Student: The target is the YjbR protein from Allokutzneria, or possibly one domain of it, and the starting design is a 73-residue minibinder.

Target sequence: MPLSSAVRQRCRAFLPPNEALHYLFPAMASADRYGGSFGVIVAVTERKVVVLACSPFSHDRPESVWAEHPRATELGPVETGAGPTITLGDLVMEFDDEYVAVVCAADAELSGDYAMPPDPLPDL

Starting binder: MIIETRVTLYDEDGRVLYVAVMRTRETPRFPLRLAEEAARYWVEERFGDDGEARARRLGIRAFEIEARRVPER

Predicted complex (target, then binder):
Amino acid sequence: MPLSSAVRQRCRAFLPPNEALHYLFPAMASADRYGGSFGVIVAVTERKVVVLACSPFSHDRPESVWAEHPRATELGPVETGAGPTITLGDLVMEFDDEYVAVVCAADAELSGDYAMPPDPLPDL
Amino acid sequence: MIIETRVTLYDEDGRVLYVAVMRTRETPRFPLRLAEEAARYWVEERFGDDGEARARRLGIRAFEIEARRVPER
């Protein structure tokens, strides 16, 4: 199920105001230096991949920018096992199966092999 | 092989309001099933919860997604 518009708007507050947001997905992230896991939302804009760290009390509430990567950064490959995961920077991220298509589409966009259908109604 | 993904939006009378067609190269990492799922996510993200209000305002009552393999030639 896609993240709600309320969540999207909260994420937009951490992103440049005129930068198009192409892909958005939630995950549980962990890093060796942290010793635990935390909720994140990954935002892929036209220029960046932004990892937003979420509240420990609500994983749909971003509180800070954990990391930024250039848009050219590949998200995959998606590793399968107990669930789909990727490694981005020093974070290992696990997400629900429904977001595999989102991650793969973002990577396909990098190679020019994929373009999202145009929004037919530009005044939104 | 090429994946052709068609997104069709319909009004309350079942008339076509918009058609978006995209062609992408099928690869082991991005097969037909994932291309269809990505298009569905795109539609639901834009016309789902918050987008249902947008869809109602714009007269969109239904959508259809079809992804199929097509020859390149």

Where do they meet?

Tutor: The site spans the target's N-terminal region, a largely nonpolar helical stretch from Glu98 to Ala108, and a proline-rich loop from Asp113 to Leu124. All structures and outcomes here come from computation, and none is measured. Each trial is compared with the reference, the best design so far.

Student: Trial 1 makes the binder mutations p.Tyr41Phe and p.Asp49Glu. What happens?

Tutor: Tyr41 rests against target Pro2, Tyr99 and Val102 and hydrogen-bonds to the Leu24 backbone, while Asp49 grazes target Ser4. The pair is predicted to bind better and becomes the reference. Phe41 gives up the hydrogen bond, keeps the packing and adds target Met1 and Glu98; Glu49 has no steady partner. A nonpolar ring may suit this patch, but neither mutation is isolated.

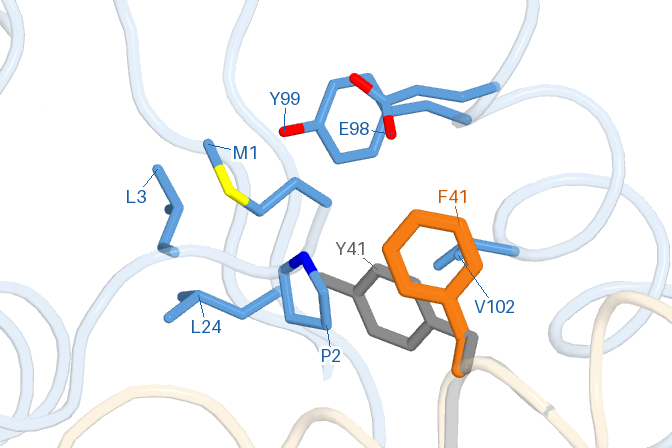
The p.Tyr41Phe site, with the old side chain gray, the new one orange, and target residues including Pro2, Leu24, Tyr99 and Val102 blue. Each close-up shows one of several predicted models, with close polar atoms joined by dashes; the description keeps to bonds found in a majority of the models.

Student: Trial 2 is p.Asp50Asn.

Tutor: Binder Asp50, in a loop, hydrogen-bonds to target Ser5. The mutation is computed to be favorable and is kept. Asn50 bonds instead to the target's Pro2 backbone and touches Ser4. Unlike a carboxylate, an amide can donate a hydrogen bond to a backbone carbonyl, which may explain the gain.

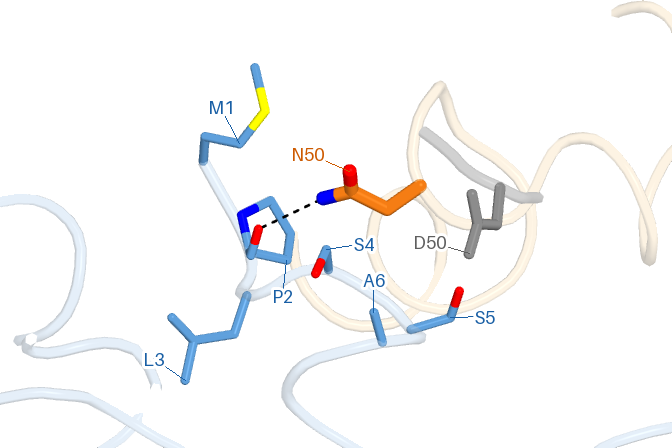
The p.Asp50Asn mutation beside target Pro2, Ser4 and Ser5.

Student: What about p.Arg57Ile in trial 3?

Tutor: Arg57, on the binder's second helix, touches target Leu121 and forms a salt bridge with Asp123. Predicted binding is about the same, so the reference stays. Ile57 keeps the Leu121 contact without the bridge, suggesting that this charge pair adds little.

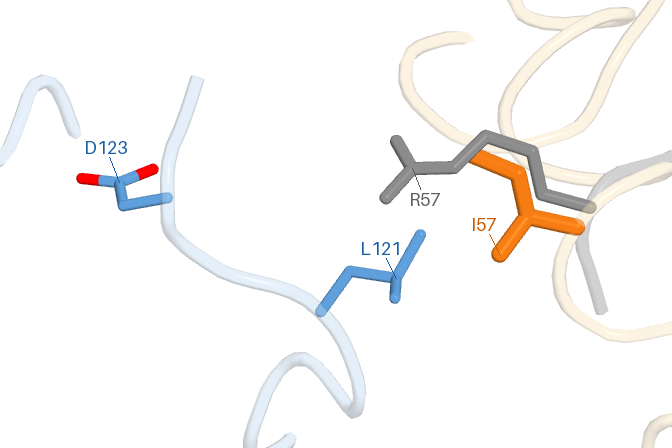
The p.Arg57Ile mutation with target Leu121 and Asp123.

Student: And p.Glu45Gln in trial 4?

Tutor: Glu45, on the binder's first helix, lies against target Pro2 and pairs with Arg8. This variant is predicted to bind worse and is dropped. Gln45 still meets Pro2 but loses the salt bridge. Since the side chains are similar in size, the charge is probably what matters.

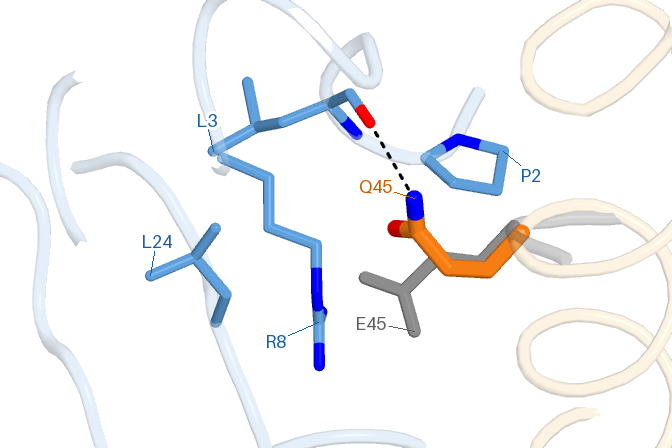
The p.Glu45Gln mutation near target Pro2 and Arg8.

Student: Trial 5 changes its neighbor, with p.Arg46Asn.

Tutor: Binder Arg46 forms a salt bridge with target Asp119 and touches Leu124, but also sits near the like-charged Arg8. The replacement is computed to be unfavorable and is not kept. Asn46 meets only target Pro120, and binder Trp42 loses contact with target Asp119. Arginine's reach and charge seem to outweigh any repulsion.

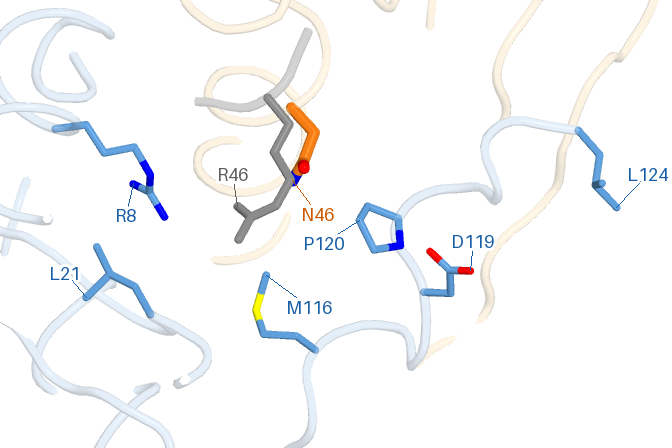
The p.Arg46Asn mutation among target Arg8, Asp119, Pro120 and Leu124.

Student: How does p.Glu37Gln fare in trial 6?

Tutor: Glu37, on the binder's first helix, only brushes target Ala101. The design is predicted to bind better and takes over as the reference. Gln37 is just as peripheral, though binder Arg46 gains packing against target Asp119. Shedding a negative charge may help against an acidic target, but the local contacts do not explain the result.

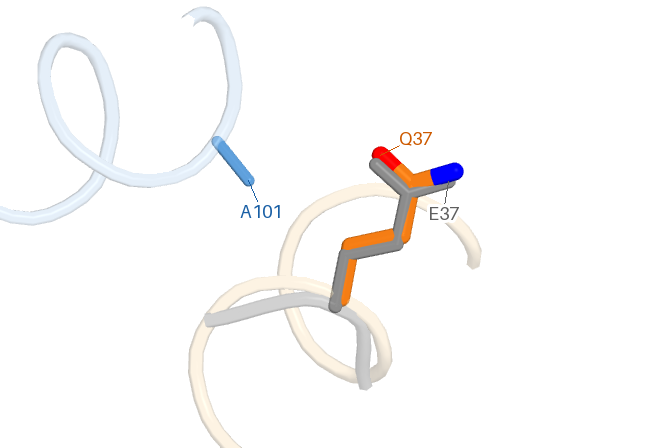
The p.Glu37Gln mutation beside target Ala101.

Student: Trial 7 is p.Ala38Phe.

Tutor: Binder Ala38 sits against target Ala101. The mutation is computed to be unfavorable, leaving the reference unchanged. Phe38 also reaches target Tyr23, Val102 and Ala105, yet binder Arg46, Arg54 and Arg57 lose contacts with target Leu124, Asp123 and Leu121, respectively. The ring may gain local packing at the expense of the fit along the target's tail.

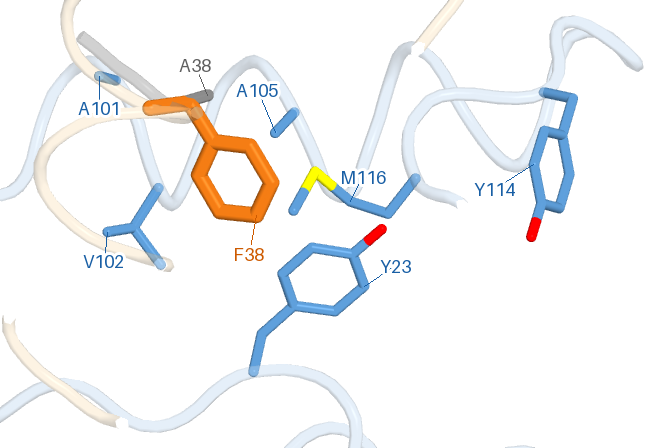
The p.Ala38Phe mutation with target Tyr23, Ala101, Val102 and Ala105.

Student: Trial 8 combines p.Met22Phe with p.Ala38Phe. What then?

Tutor: In the reference, Met22 on the binder's second strand touches target Pro117, and Ala38 touches target Ala101. Together the mutations are predicted to bind better, and both carry forward. Phe22 meets target Tyr114 and Pro117, while Phe38 now extends to Tyr114 and Met116 too. Binder Arg25 gains a backbone hydrogen bond with target Asp113.

Student: So the same ring behaves differently?

Tutor: Yes, and the two rings may cooperate around target Tyr114. But p.Met22Phe is not tested alone, so it could also supply the whole gain.

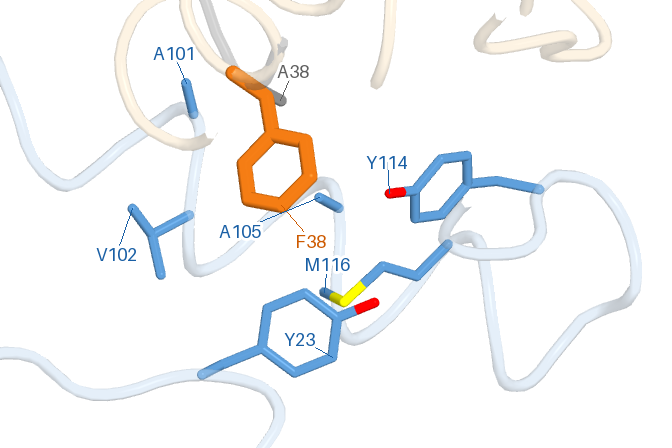
The p.Ala38Phe mutation in trial 8, with target Tyr23, Ala101, Tyr114 and Met116.

Student: What does p.Leu34Ile do in trial 9?

Tutor: Binder Leu34 lies across Val100, Ala101 and Cys104 on the target's helix. The variant is predicted to bind far worse and is discarded. Ile34 keeps Ala101 and Cys104 but misses Val100. Isoleucine branches closer to the backbone, which probably suits both this surface and the binder's helix less well.

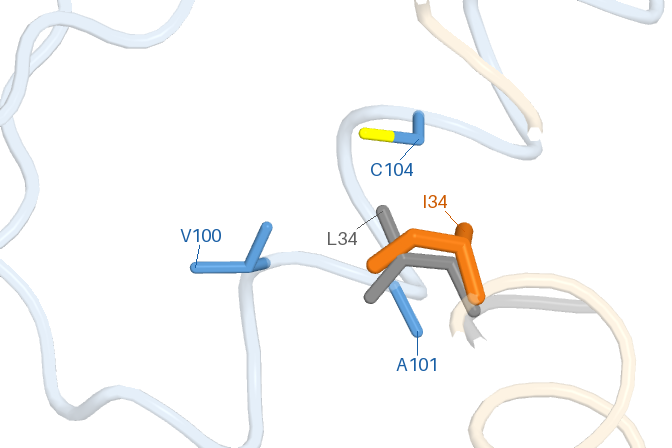
The p.Leu34Ile mutation against target Val100, Ala101 and Cys104.

Student: Trial 10 is p.Arg46Thr.

Tutor: Binder Arg46 still pairs with target Asp119, touches Leu124 and lies near Arg8. Threonine is computed to be strongly unfavorable, so arginine stays. Thr46 merely skims target Leu121, and binder Phe38 and Trp42 both lose target Met116. As with asparagine, a short neutral side chain seems unable to hold this loop.

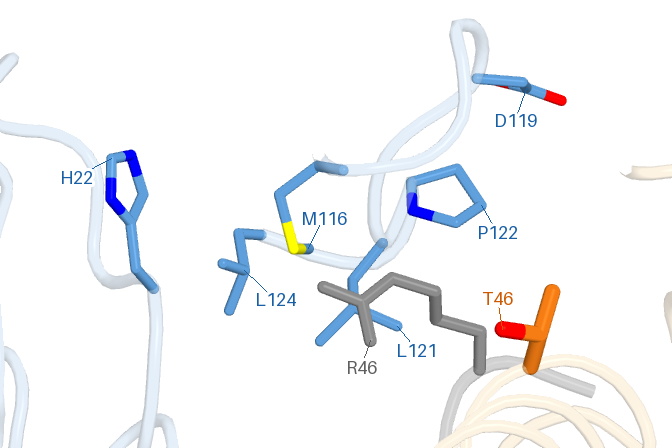
The p.Arg46Thr mutation near target Met116, Asp119, Leu121 and Leu124.

Student: And p.Glu49Leu in trial 11?

Tutor: Glu49, in a binder loop, now has a glancing contact with target Met1. Leucine is predicted to bind worse and is not adopted. It hardly meets Met1 either, while binder Trp42 loses target Pro117 and binder Arg46 packs less against target Asp119. An exposed position may prefer a polar residue, though the local contacts give no clear reason.

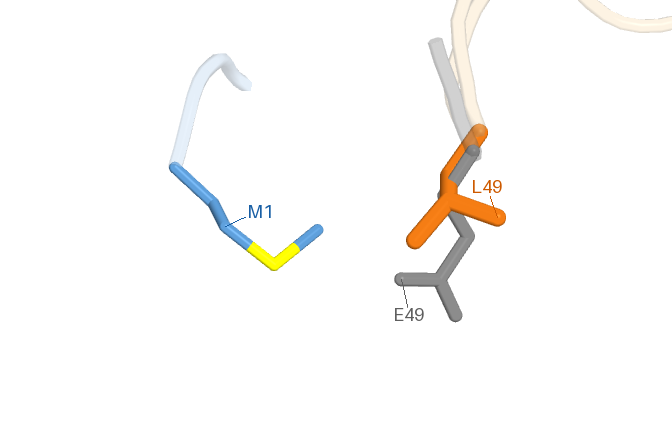
The p.Glu49Leu mutation beside target Met1.

Student: Trial 12 pairs p.Phe38Val with p.Arg46Thr.

Tutor: Binder Phe38 spans target Tyr23, the helix around Ala101, Tyr114 and Met116; binder Arg46 holds target Asp119 and Leu124. The combination is computed to be strongly unfavorable and is dropped. The prediction gives no reliable arrangement of the complex, so new contacts cannot be described. Because p.Arg46Thr is already costly alone, valine's share is unknown.

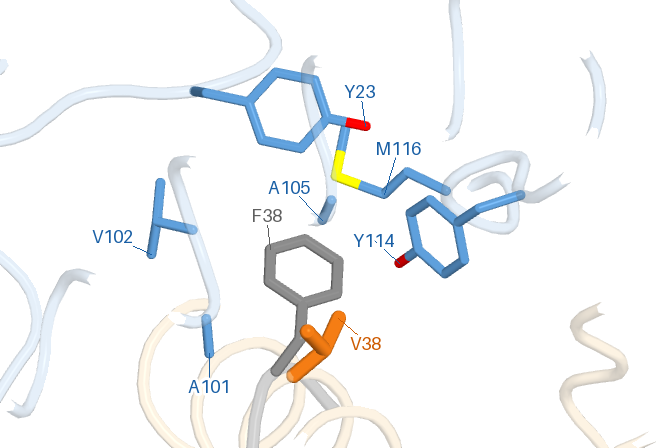
The p.Phe38Val site with target Tyr23, Ala101, Tyr114 and Met116.

Student: What about p.Phe22Leu with p.Asn50Met in trial 13?

Tutor: Binder Phe22 touches target Tyr114 and Pro117, and binder Asn50 bonds to the target's Pro2 backbone. This design is predicted to bind far worse, and the reference stands. Leu22 retains only Pro117, while Met50 loses the hydrogen bond and meets target Leu121 in a shifted pose. Either loss could be responsible.

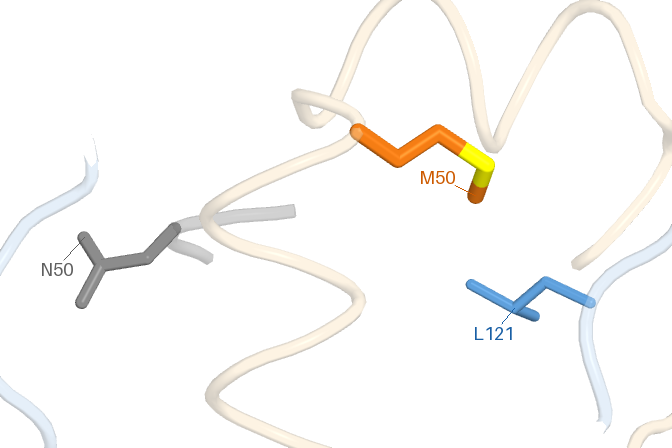
The p.Asn50Met mutation near target Leu121, with the old binder overlaid on the new pose.

Student: Trial 14 has p.Thr24Val and p.Asn50Asp.

Tutor: Binder Thr24 grazes target Asp113 and Tyr114, while binder Asn50 meets target Pro2 and Ser4. The pair is computed to be unfavorable and is set aside. Val24 settles against Tyr114, and Asp50 trades the Pro2 bond for hydrogen bonds to target Ser5. That agrees with the preference for asparagine in trial 2, although valine may contribute.

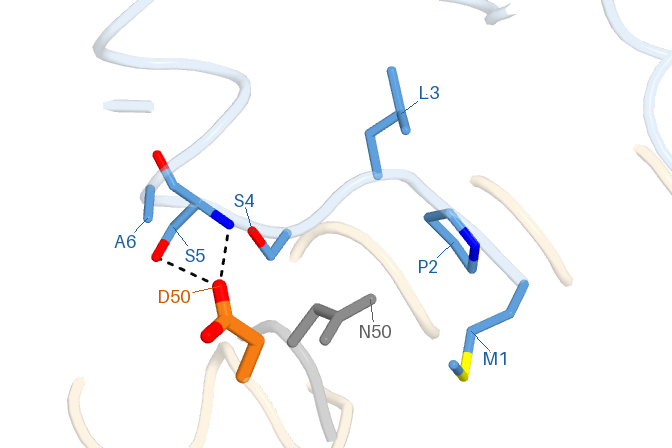
The p.Asn50Asp mutation beside target Pro2, Ser4 and Ser5.

Student: How do p.Phe22Trp and p.Phe41Tyr fare in trial 15?

Tutor: Binder Phe22 rests on target Tyr114 and Pro117, and binder Phe41 on target Pro2, Tyr99 and Val102. The variant is predicted to bind much worse and is not kept. Trp22 adds a hydrogen bond to Tyr114, and Tyr41 restores the one to the target's Leu24 backbone, but binder Arg46, Arg54 and Arg57 lose packing at target Leu121 or Leu124. The extra bulk may unseat the tail, though the two effects cannot be separated.

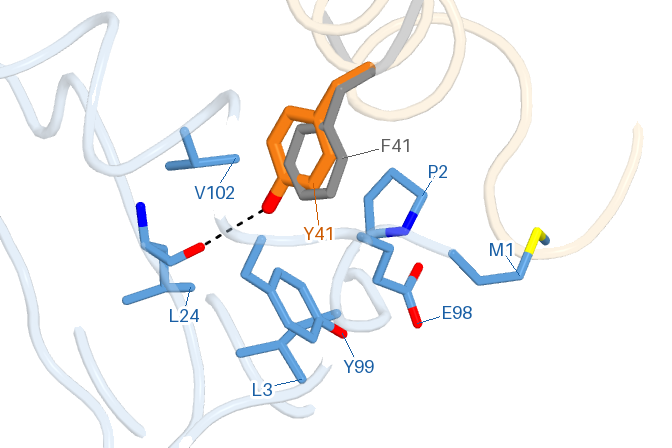
The p.Phe41Tyr mutation among target Pro2, Leu24, Tyr99 and Val102.

Student: Trial 16 makes p.Arg23Tyr and p.Glu49Val.

Tutor: Binder Arg23 lightly touches target Asp113, Tyr114 and Ala115, and binder Glu49 brushes target Met1. These mutations are computed to be strongly unfavorable and are dropped. Tyr23 stays marginal and Val49 leans on Met1, while binder Ala20 and Trp42 lose target Pro117 and Asp119, respectively. Both mutations remove a charge at the rim, but the contacts do not clearly explain so large a drop.

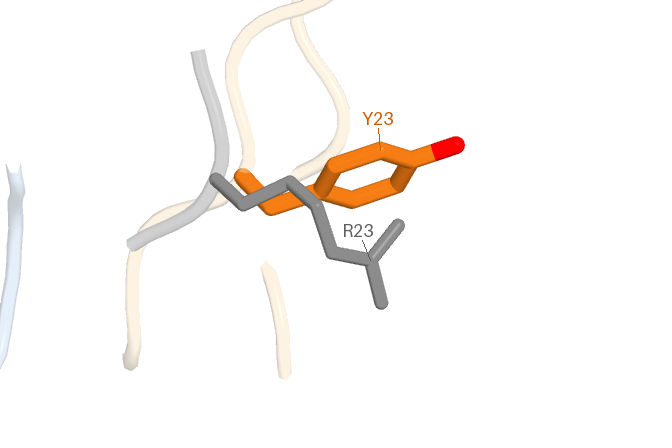
The p.Arg23Tyr mutation, with no target residue close enough to be drawn.

Student: Which design is best overall?

Tutor: The one from trial 8, carrying p.Met22Phe, p.Glu37Gln, p.Ala38Phe, p.Tyr41Phe, p.Asp49Glu and p.Asp50Asn. It is predicted to bind far better than the start, with a confidently modelled interface.

Final binder: MIIETRVTLYDEDGRVLYVAVFRTRETPRFPLRLAEQFARFWVEERFGENGEARARRLGIRAFEIEARRVPER

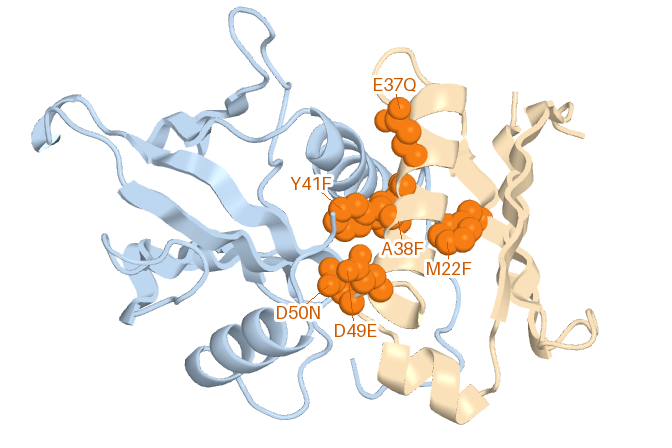
The whole final complex, with the target pale blue, the binder pale orange and side chains that differ from the start as orange spheres.

Student: So what does this target want from a binder?

Tutor: The predictions favor a nonpolar core, with binder Leu34 on the target's helix, Phe22 and Phe38 together around target Tyr114, and probably Phe41 by target Pro2 and Tyr99. Binder Trp42 lies along the proline-rich loop, though it is never varied. Around that core, they favor an acid at binder position 45 for target Arg8, a long positive side chain at 46 for target Asp119, and an amide at 50 for the target's Pro2 backbone. Glutamine is preferred to glutamate at binder position 37, while 57 tolerates losing its charge.

They disfavor isoleucine at 34, short neutral residues at 46, leucine at 49, and phenylalanine at 38 without its partner at 22. Added bulk or hydrogen bonds are also best avoided when they come with lost contacts along the target's tail.